Scientist: The target is the lipoprotein SmpA/OmlA domain-containing protein from Chryseobacterium sp. Leaf180: MDAIHDRQFEKVKKGMNISECRNILGEPDESKIFDNYIMDVYYYFPMAEARFFYSQKDRKLRTTWRTDCD

The starting nanobody, numbered sequentially, is: QVQLQESGGGLVQAGGSLRLSCAASGSSISTNLVGWYRQAPGKQREFVAISVDEELFYAGSVKGRFTISRDNAKNTVYLQMNSLEPEDTAVYYCNVETSKGKYWGQGTQVTVSA

Here is the predicted structure of the unmutated complex.
Amino acid sequence: MDAIHDRQFEKVKKGMNISECRNILGEPDESKIFDNYIMDVYYYFPMAEARFFYSQKDRKLRTTWRTDCD
Amino acid sequence: QVQLQESGGGLVQAGGSLRLSCAASGSSISTNLVGWYRQAPGKQREFVAISVDEELFYAGSVKGRFTISRDNAKNTVYLQMNSLEPEDTAVYYCNVETSKGKYWGQGTQVTVSA
Repeated sequence: MDAIHDRQFEKVKKGMNISECRNILGEPDESKIFDNYIMDVYYYFPMAEARFFYSQKDRKLRTTWRTDCD
Repeated sequence: QVQLQESGGGLVQAGGSLRLSCAASGSSISTNLVGWYRQAPGKQREFVAISVDEELFYAGSVKGRFTISRDNAKNTVYLQMNSLEPEDTAVYYCNVETSKGKYWGQGTQVTVSA
């Protein structure tokens, strides 16, 4: 697991606004809009990604997911 | 690692229903991201539905008509598709994403006739 990305991801908590999260994480590599959610995707070496799901209604982080964590 | 087997596709008339199943083996799905994607001829594979951390996410085009669910005891993911339209015609793929990687099923064809 990439230690630098771990420190960035640990600073991001549920309930934070999308702008706050993007200030910490940087601009997402991809951003997709679902029905009521925005999904930001971050890719990092070698084959890992993290996904951040924000409600469109209040633009706050609801859940996250990462490929390189158990 | 994780192996995925879709079933339940077929030919159905517009307005009809189908239920897709995706049986997983090699790892539990209970704590993983699971989802359904589809690919129509000549188009890129597109998101249909995702289940993660007890949250459900749908593409706008299927909301209210499709329901993703899972049965953790059977290690199986479902997609209930109601009020099908010809535009839903595609190969539907099951997806499971774990800490070790992304896994895809072989796809199951859904064809909706007018």

Colleague: All the structures and binding outcomes here are predicted, not measured.

Scientist: What happens when the binder's Phe57, in CDR2, changes to His?

Colleague: Computed binding goes down. Phe57 lies against the target's Phe34, Tyr37, Phe53 and Thr63, a largely aromatic patch. The mutant cannot be placed reliably, but histidine is probably too polar for that surface. The starting sequence remains the working design.

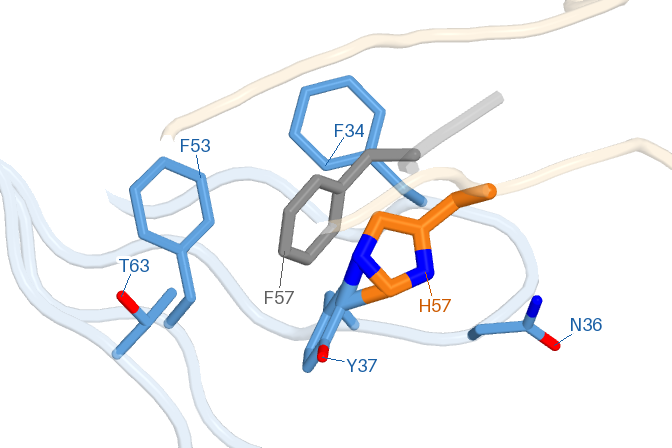
Phe57 to His near the target's Phe34, Tyr37 and Phe53, with the old side chain gray, the new one orange and target residues blue. In every panel, a dashed line is a polar contact in that particular model; the text goes by what most predictions agree on, which may be fewer bonds.

Scientist: And next door, Tyr58 to Trp?

Colleague: That is predicted to strengthen binding. Tyr58 offers only a backbone-to-backbone hydrogen bond with the target's Asp35. Trp58 hydrogen-bonds to Asp35, rests against it and Asn36, and makes a backbone hydrogen bond to Asn36, as the binder's Leu56 now does too. The broader ring seems to cover this target loop better. This becomes the working design.

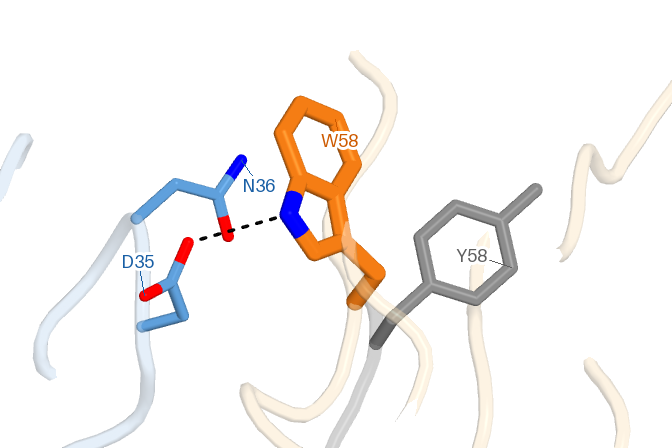
Tyr58 to Trp beside the target's Asp35 and Asn36.

Scientist: What about Asp53 to Asn, Glu55 to His and Phe57 to Val together, all in CDR2?

Colleague: The modelled interface improves greatly. Asn53 gives up aspartate's salt bridge with the target's Lys14, keeps the hydrogen bond to Thr63 and adds one to the Thr64 backbone, plausibly because an amide can donate as well as accept. His55 stays against the target's Arg62 and Thr63 and gains a hydrogen bond to Tyr37. Val57 nestles among the target's Phe34, Tyr37 and Phe53, so that patch doesn't demand a ring. No single change can take the credit, and all three are carried forward.

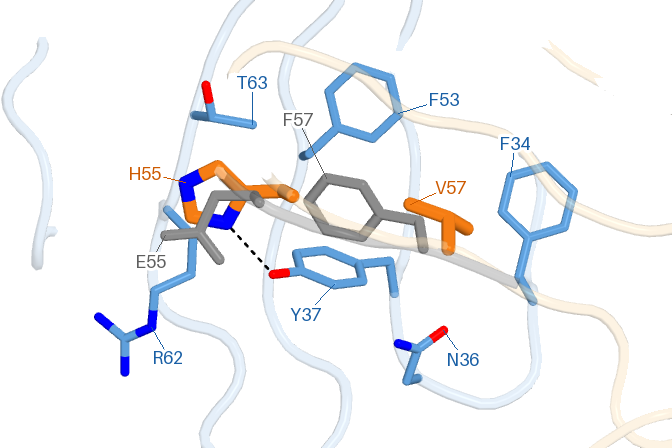
Phe57 to Val and Glu55 to His, with the target's Phe34, Tyr37, Phe53, Arg62 and Thr63.

Scientist: Suppose His55 goes to Phe and Trp58 to Ser.

Colleague: That mutant is a far poorer predicted binder, with no trustworthy placement. Phenylalanine cannot make histidine's hydrogen bond to the target's Tyr37, and serine is too small to cover the target's Asp35 and Asn36. Either loss could matter, and neither change is kept.

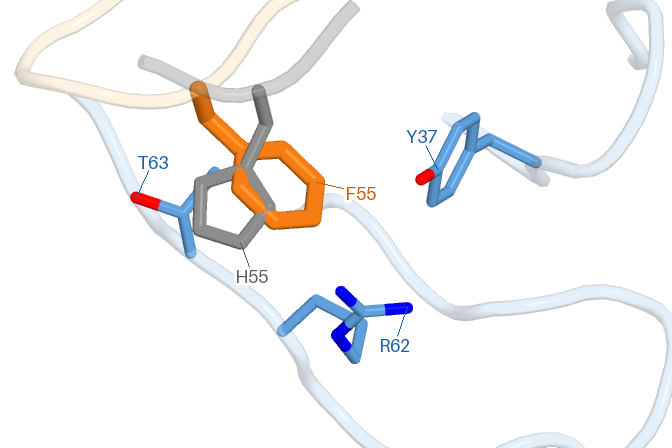
His55 to Phe near the target's Tyr37, Arg62 and Thr63.

Scientist: How about Leu33 to Trp in CDR1, with Asn53 to Leu and Leu56 to Val?

Colleague: Computed binding drops sharply, and the binder's position becomes uncertain. Tryptophan may crowd the target's Arg51 and Trp65, where Leu33 sits. Leucine lacks the amide that links Asn53 to the target's Thr63 and Thr64, and a branched valine might disturb the backbone bond from position 56 to the target's Asn36. These possibilities can't be separated.

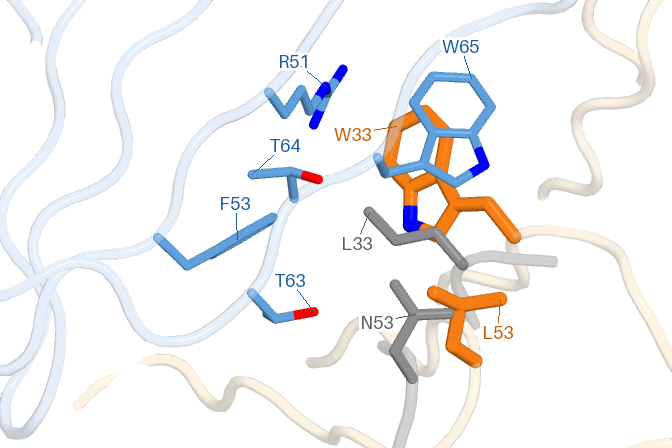
Leu33 to Trp and Asn53 to Leu, with the target's Arg51, Thr63, Thr64 and Trp65.

Scientist: And Leu33 to Phe alone?

Colleague: Predicted binding is about the same. Phenylalanine keeps leucine's contacts with the target's Arg51 and Trp65 and also reaches Phe53, while the salt bridge from the binder's Lys100 to the target's Asp70 disappears. There seems to be room for a ring, without a net benefit. Leu33 stays.

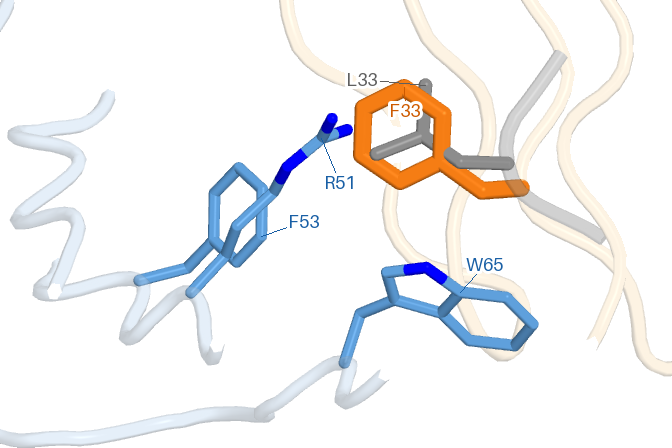
Leu33 to Phe among the target's Arg51, Phe53 and Trp65.

Scientist: What if Trp58 goes back to Tyr?

Colleague: That is expected to hurt. The backbone pairing with the target's Asp35 survives, but the other hydrogen bonds and the close fit against Asp35 and Asn36 go. Tryptophan's advantage therefore holds with the altered CDR2 around it, and it stays.

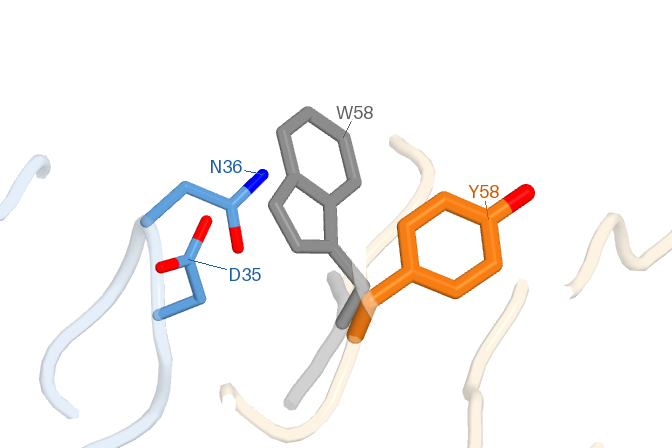
Trp58 to Tyr beside the target's Asp35 and Asn36.

Scientist: And Trp58 to Ala?

Colleague: The modelled interface deteriorates severely, leaving no dependable arrangement. Alanine has the same backbone groups but almost nothing to lay over the target's Asp35 and Asn36. Tryptophan leads tyrosine, and alanine trails badly, which suggests that a large side chain matters here. Its removal might also explain the earlier result with Ser58.

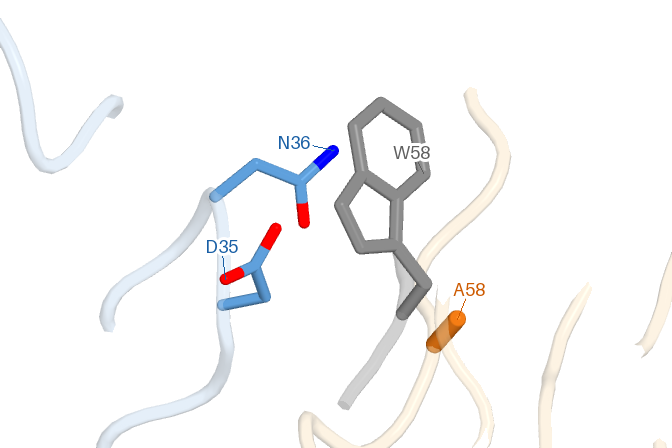
Trp58 to Ala next to the target's Asp35 and Asn36.

Scientist: What comes of Ile50 to Tyr with Val57 to Ala, both in CDR2?

Colleague: They are predicted to weaken binding greatly. Ile50 touches the target's Phe53, while Tyr50 also reaches Phe34 and Met39 and hydrogen-bonds to Arg51. Ala57 keeps the target's Phe34 and Tyr37 but loses Phe53, and the binder's Lys100 loses its salt bridge. The contacts don't readily explain so large a fall, though alanine may underfill the patch or tyrosine may strain the fit. Both are dropped.

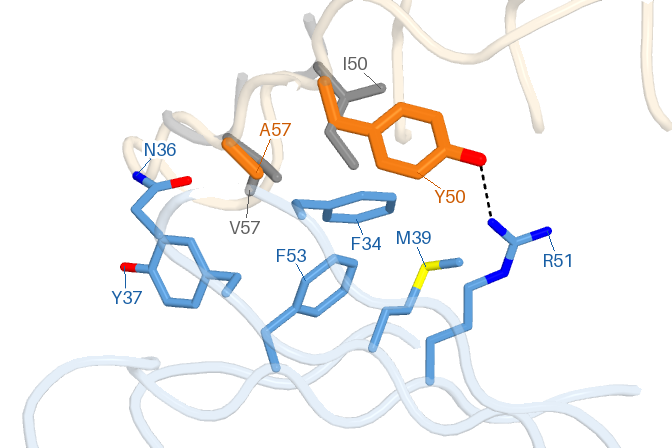
Val57 to Ala and Ile50 to Tyr, with the target's Phe34, Tyr37, Met39, Arg51 and Phe53.

Scientist: How does Leu33 to Phe fare alongside His55 to Tyr?

Colleague: Computed binding hardly moves, so the working design stands. Phe33 again adds contact with the target's Phe53. Tyr55 still leans on the target's Arg62 and Thr63 but loses the hydrogen bond to Tyr37. Since Phe33 alone is neutral, that bond looks dispensable, at least when another ring fills the position.

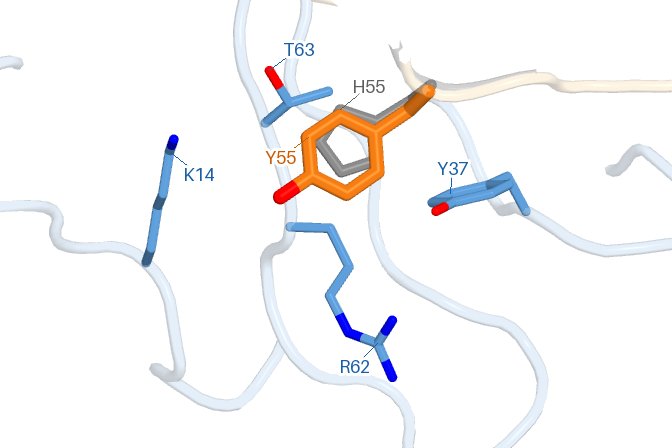
His55 to Tyr near the target's Tyr37, Arg62 and Thr63.

Scientist: Take Leu33 to Val together with Leu56 to Gly.

Colleague: This is a much poorer predicted binder, and its docking is unresolved. Valine may be too short to reach the target's Arg51 and Trp65. Glycine could still make the backbone bond to the target's Asn36, but its flexibility may loosen CDR2. Either could be responsible, and both leucines stay.

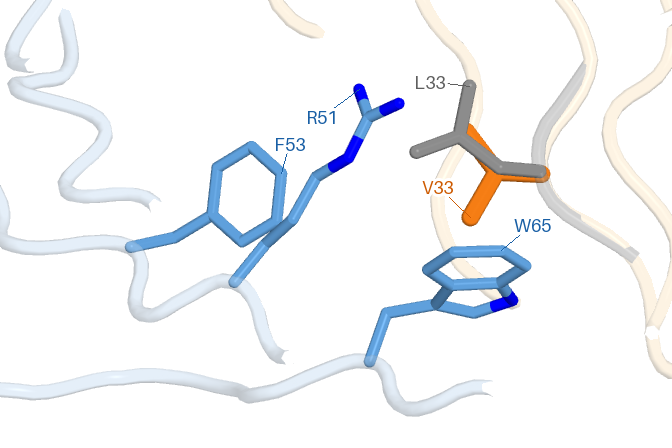
Leu33 to Val, overlaid on the working design's pose, with the target's Arg51, Phe53 and Trp65.

Scientist: What does Ser99 to Arg do, over in CDR3?

Colleague: Computed binding goes up. Serine only grazes the target's Trp65, Thr67 and Asp68. Arginine forms a salt bridge with Asp68, and their backbones hydrogen-bond as well. A long, positive side chain seems to suit this acidic end of the target, even though the binder's Lys100 lets go of Asp70. Arg99 joins the working design.

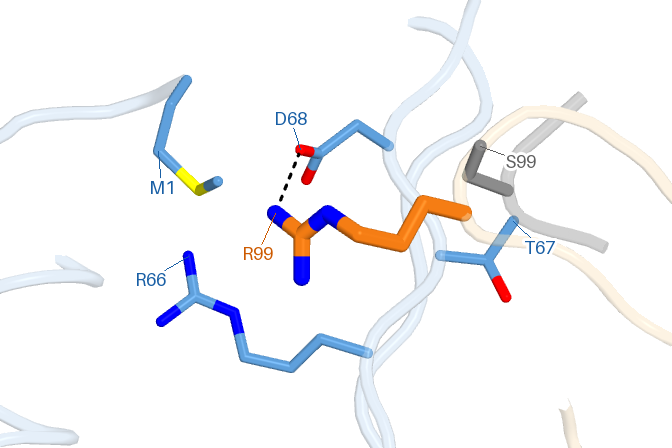
Ser99 to Arg near the target's Arg66, Thr67 and Asp68.

Scientist: Then what about Asn53 to Ile, Ala59 to Asn and Arg99 to Trp?

Colleague: Together they are expected to hurt a great deal, and no convincing complex emerges. Isoleucine cannot reproduce the amide's hydrogen bonds to the target's Thr63 and Thr64, and tryptophan has no charge to pair with Asp68. Ala59, in CDR2, only skims the target's Asp35, so its part is unclear. Both mutants with a greasy residue at binder position 53 fare badly, but each carries other changes. None of these is kept.

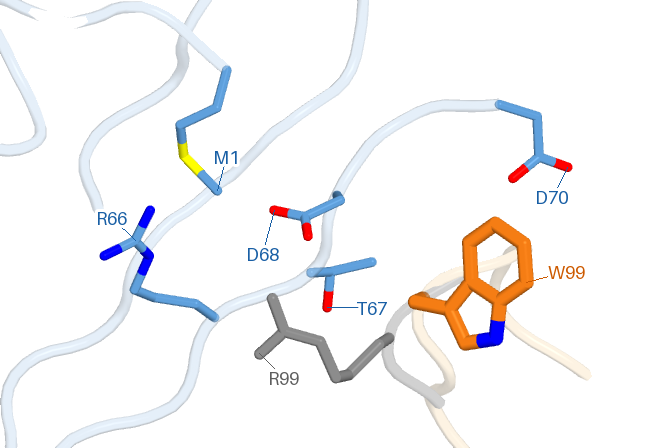
Arg99 to Trp, overlaid on the working design's pose, with the target's Thr67, Asp68 and Asp70.

Scientist: And Thr31 to Arg, in CDR1?

Colleague: Predicted binding is essentially unchanged. Either residue just brushes the target's Trp65, and the new charge finds no partner. This position probably lies too far out to contribute, so Thr31 stays.

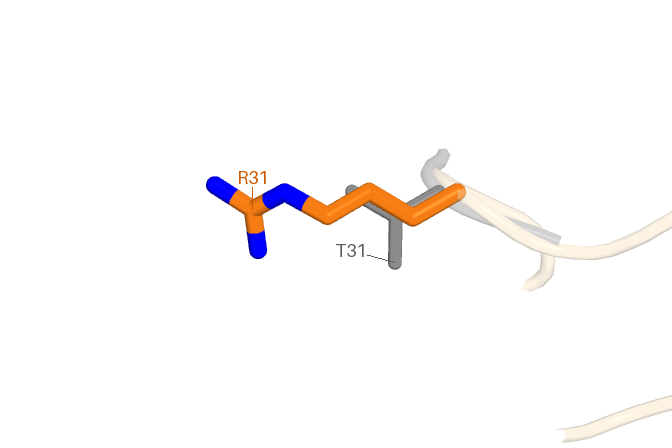
Thr31 to Arg, with no target residue close enough to be drawn.

Scientist: What happens with Val52 to Leu and Val57 to Tyr, in CDR2?

Colleague: Computed binding falls steeply, and the mutant finds no credible position. Val52 fits against the target's Phe53 and Trp65, and Val57 against Phe34, Tyr37 and Phe53. Enlarging both may overfill that surface. Phenylalanine fits at binder position 57 in earlier designs, so a ring alone is an unlikely explanation, and Leu52 or the tyrosine hydroxyl may matter. The valines remain.

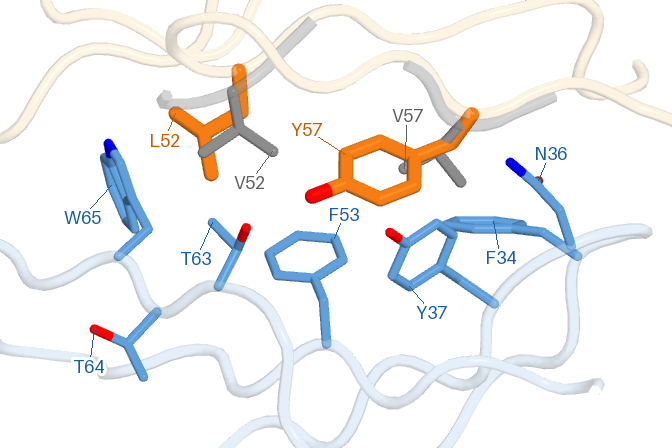
Val57 to Tyr and Val52 to Leu, with the target's Phe34, Tyr37, Phe53 and Trp65.

Scientist: How about Asn32 to Gln in CDR1 and Gly101 to Arg in CDR3?

Colleague: The pair is predicted to strengthen binding, and both are kept. Gln32, like asparagine, only grazes the target's Trp65. Arg101 lightly touches the target's Thr67, as glycine does, and now Cys69 too. Such faint contacts don't explain the gain. Extra positive charge near the target's acidic end might help, but neither change is isolated.

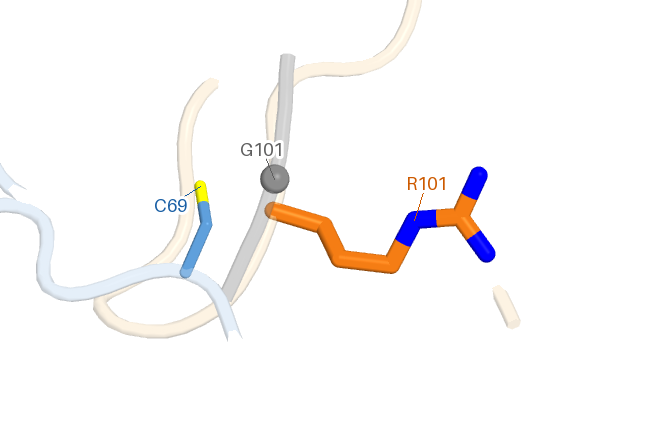
Gly101 to Arg near the target's Cys69.

Scientist: Which design comes out best overall?

Colleague: That last mutant, a far better predicted binder than the start, with a confidently modelled interface. It carries Gln32, Asn53, His55, Val57, Trp58, Arg99 and Arg101: QVQLQESGGGLVQAGGSLRLSCAASGSSISTQLVGWYRQAPGKQREFVAISVNEHLVWAGSVKGRFTISRDNAKNTVYLQMNSLEPEDTAVYYCNVETRKRKYWGQGTQVTVSA

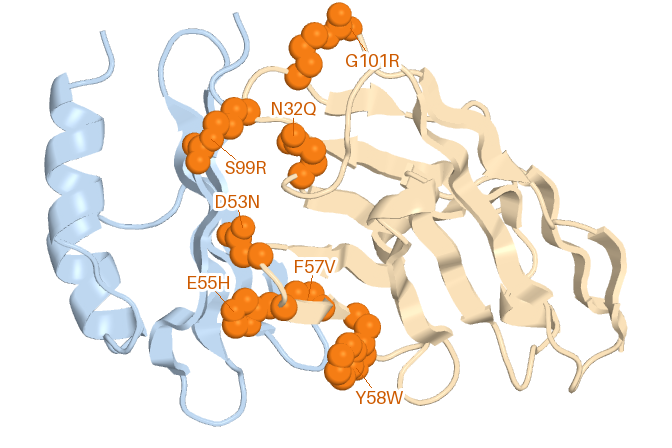
The whole final complex, with the target pale blue, the binder pale orange and side chains that differ from the start as orange spheres.

Scientist: So what does this target want from a binder?

Colleague: The predictions favor an interface carried mainly by CDR2. The best-supported preference is tryptophan at binder position 58, covering the target's Asp35 and Asn36. Nonpolar side chains on the binder, Leu33, Ile50, Val52 and Val57, meet the aromatic surface formed by the target's Phe34, Tyr37, Phe53 and Trp65, and phenylalanine also serves at 33. The binder's Asn53 supplies hydrogen bonds to the target's Thr63 and Thr64, while histidine or tyrosine at 55 rests on Arg62 and Thr63.

In CDR3 they favor arginine at 99 near the target's Asp68, although the final model retains only its backbone bond. Salt bridges there join the binder's Lys100, Lys102 and Glu97 to the target's Asp70, Glu49 and Arg51, respectively.

They argue against shrinking the binder's Trp58 or putting histidine at 57. Less certainly, because those changes come in groups, they disfavor greasy residues at 53, replacing Leu56, and overfilling or hollowing out the nonpolar cluster.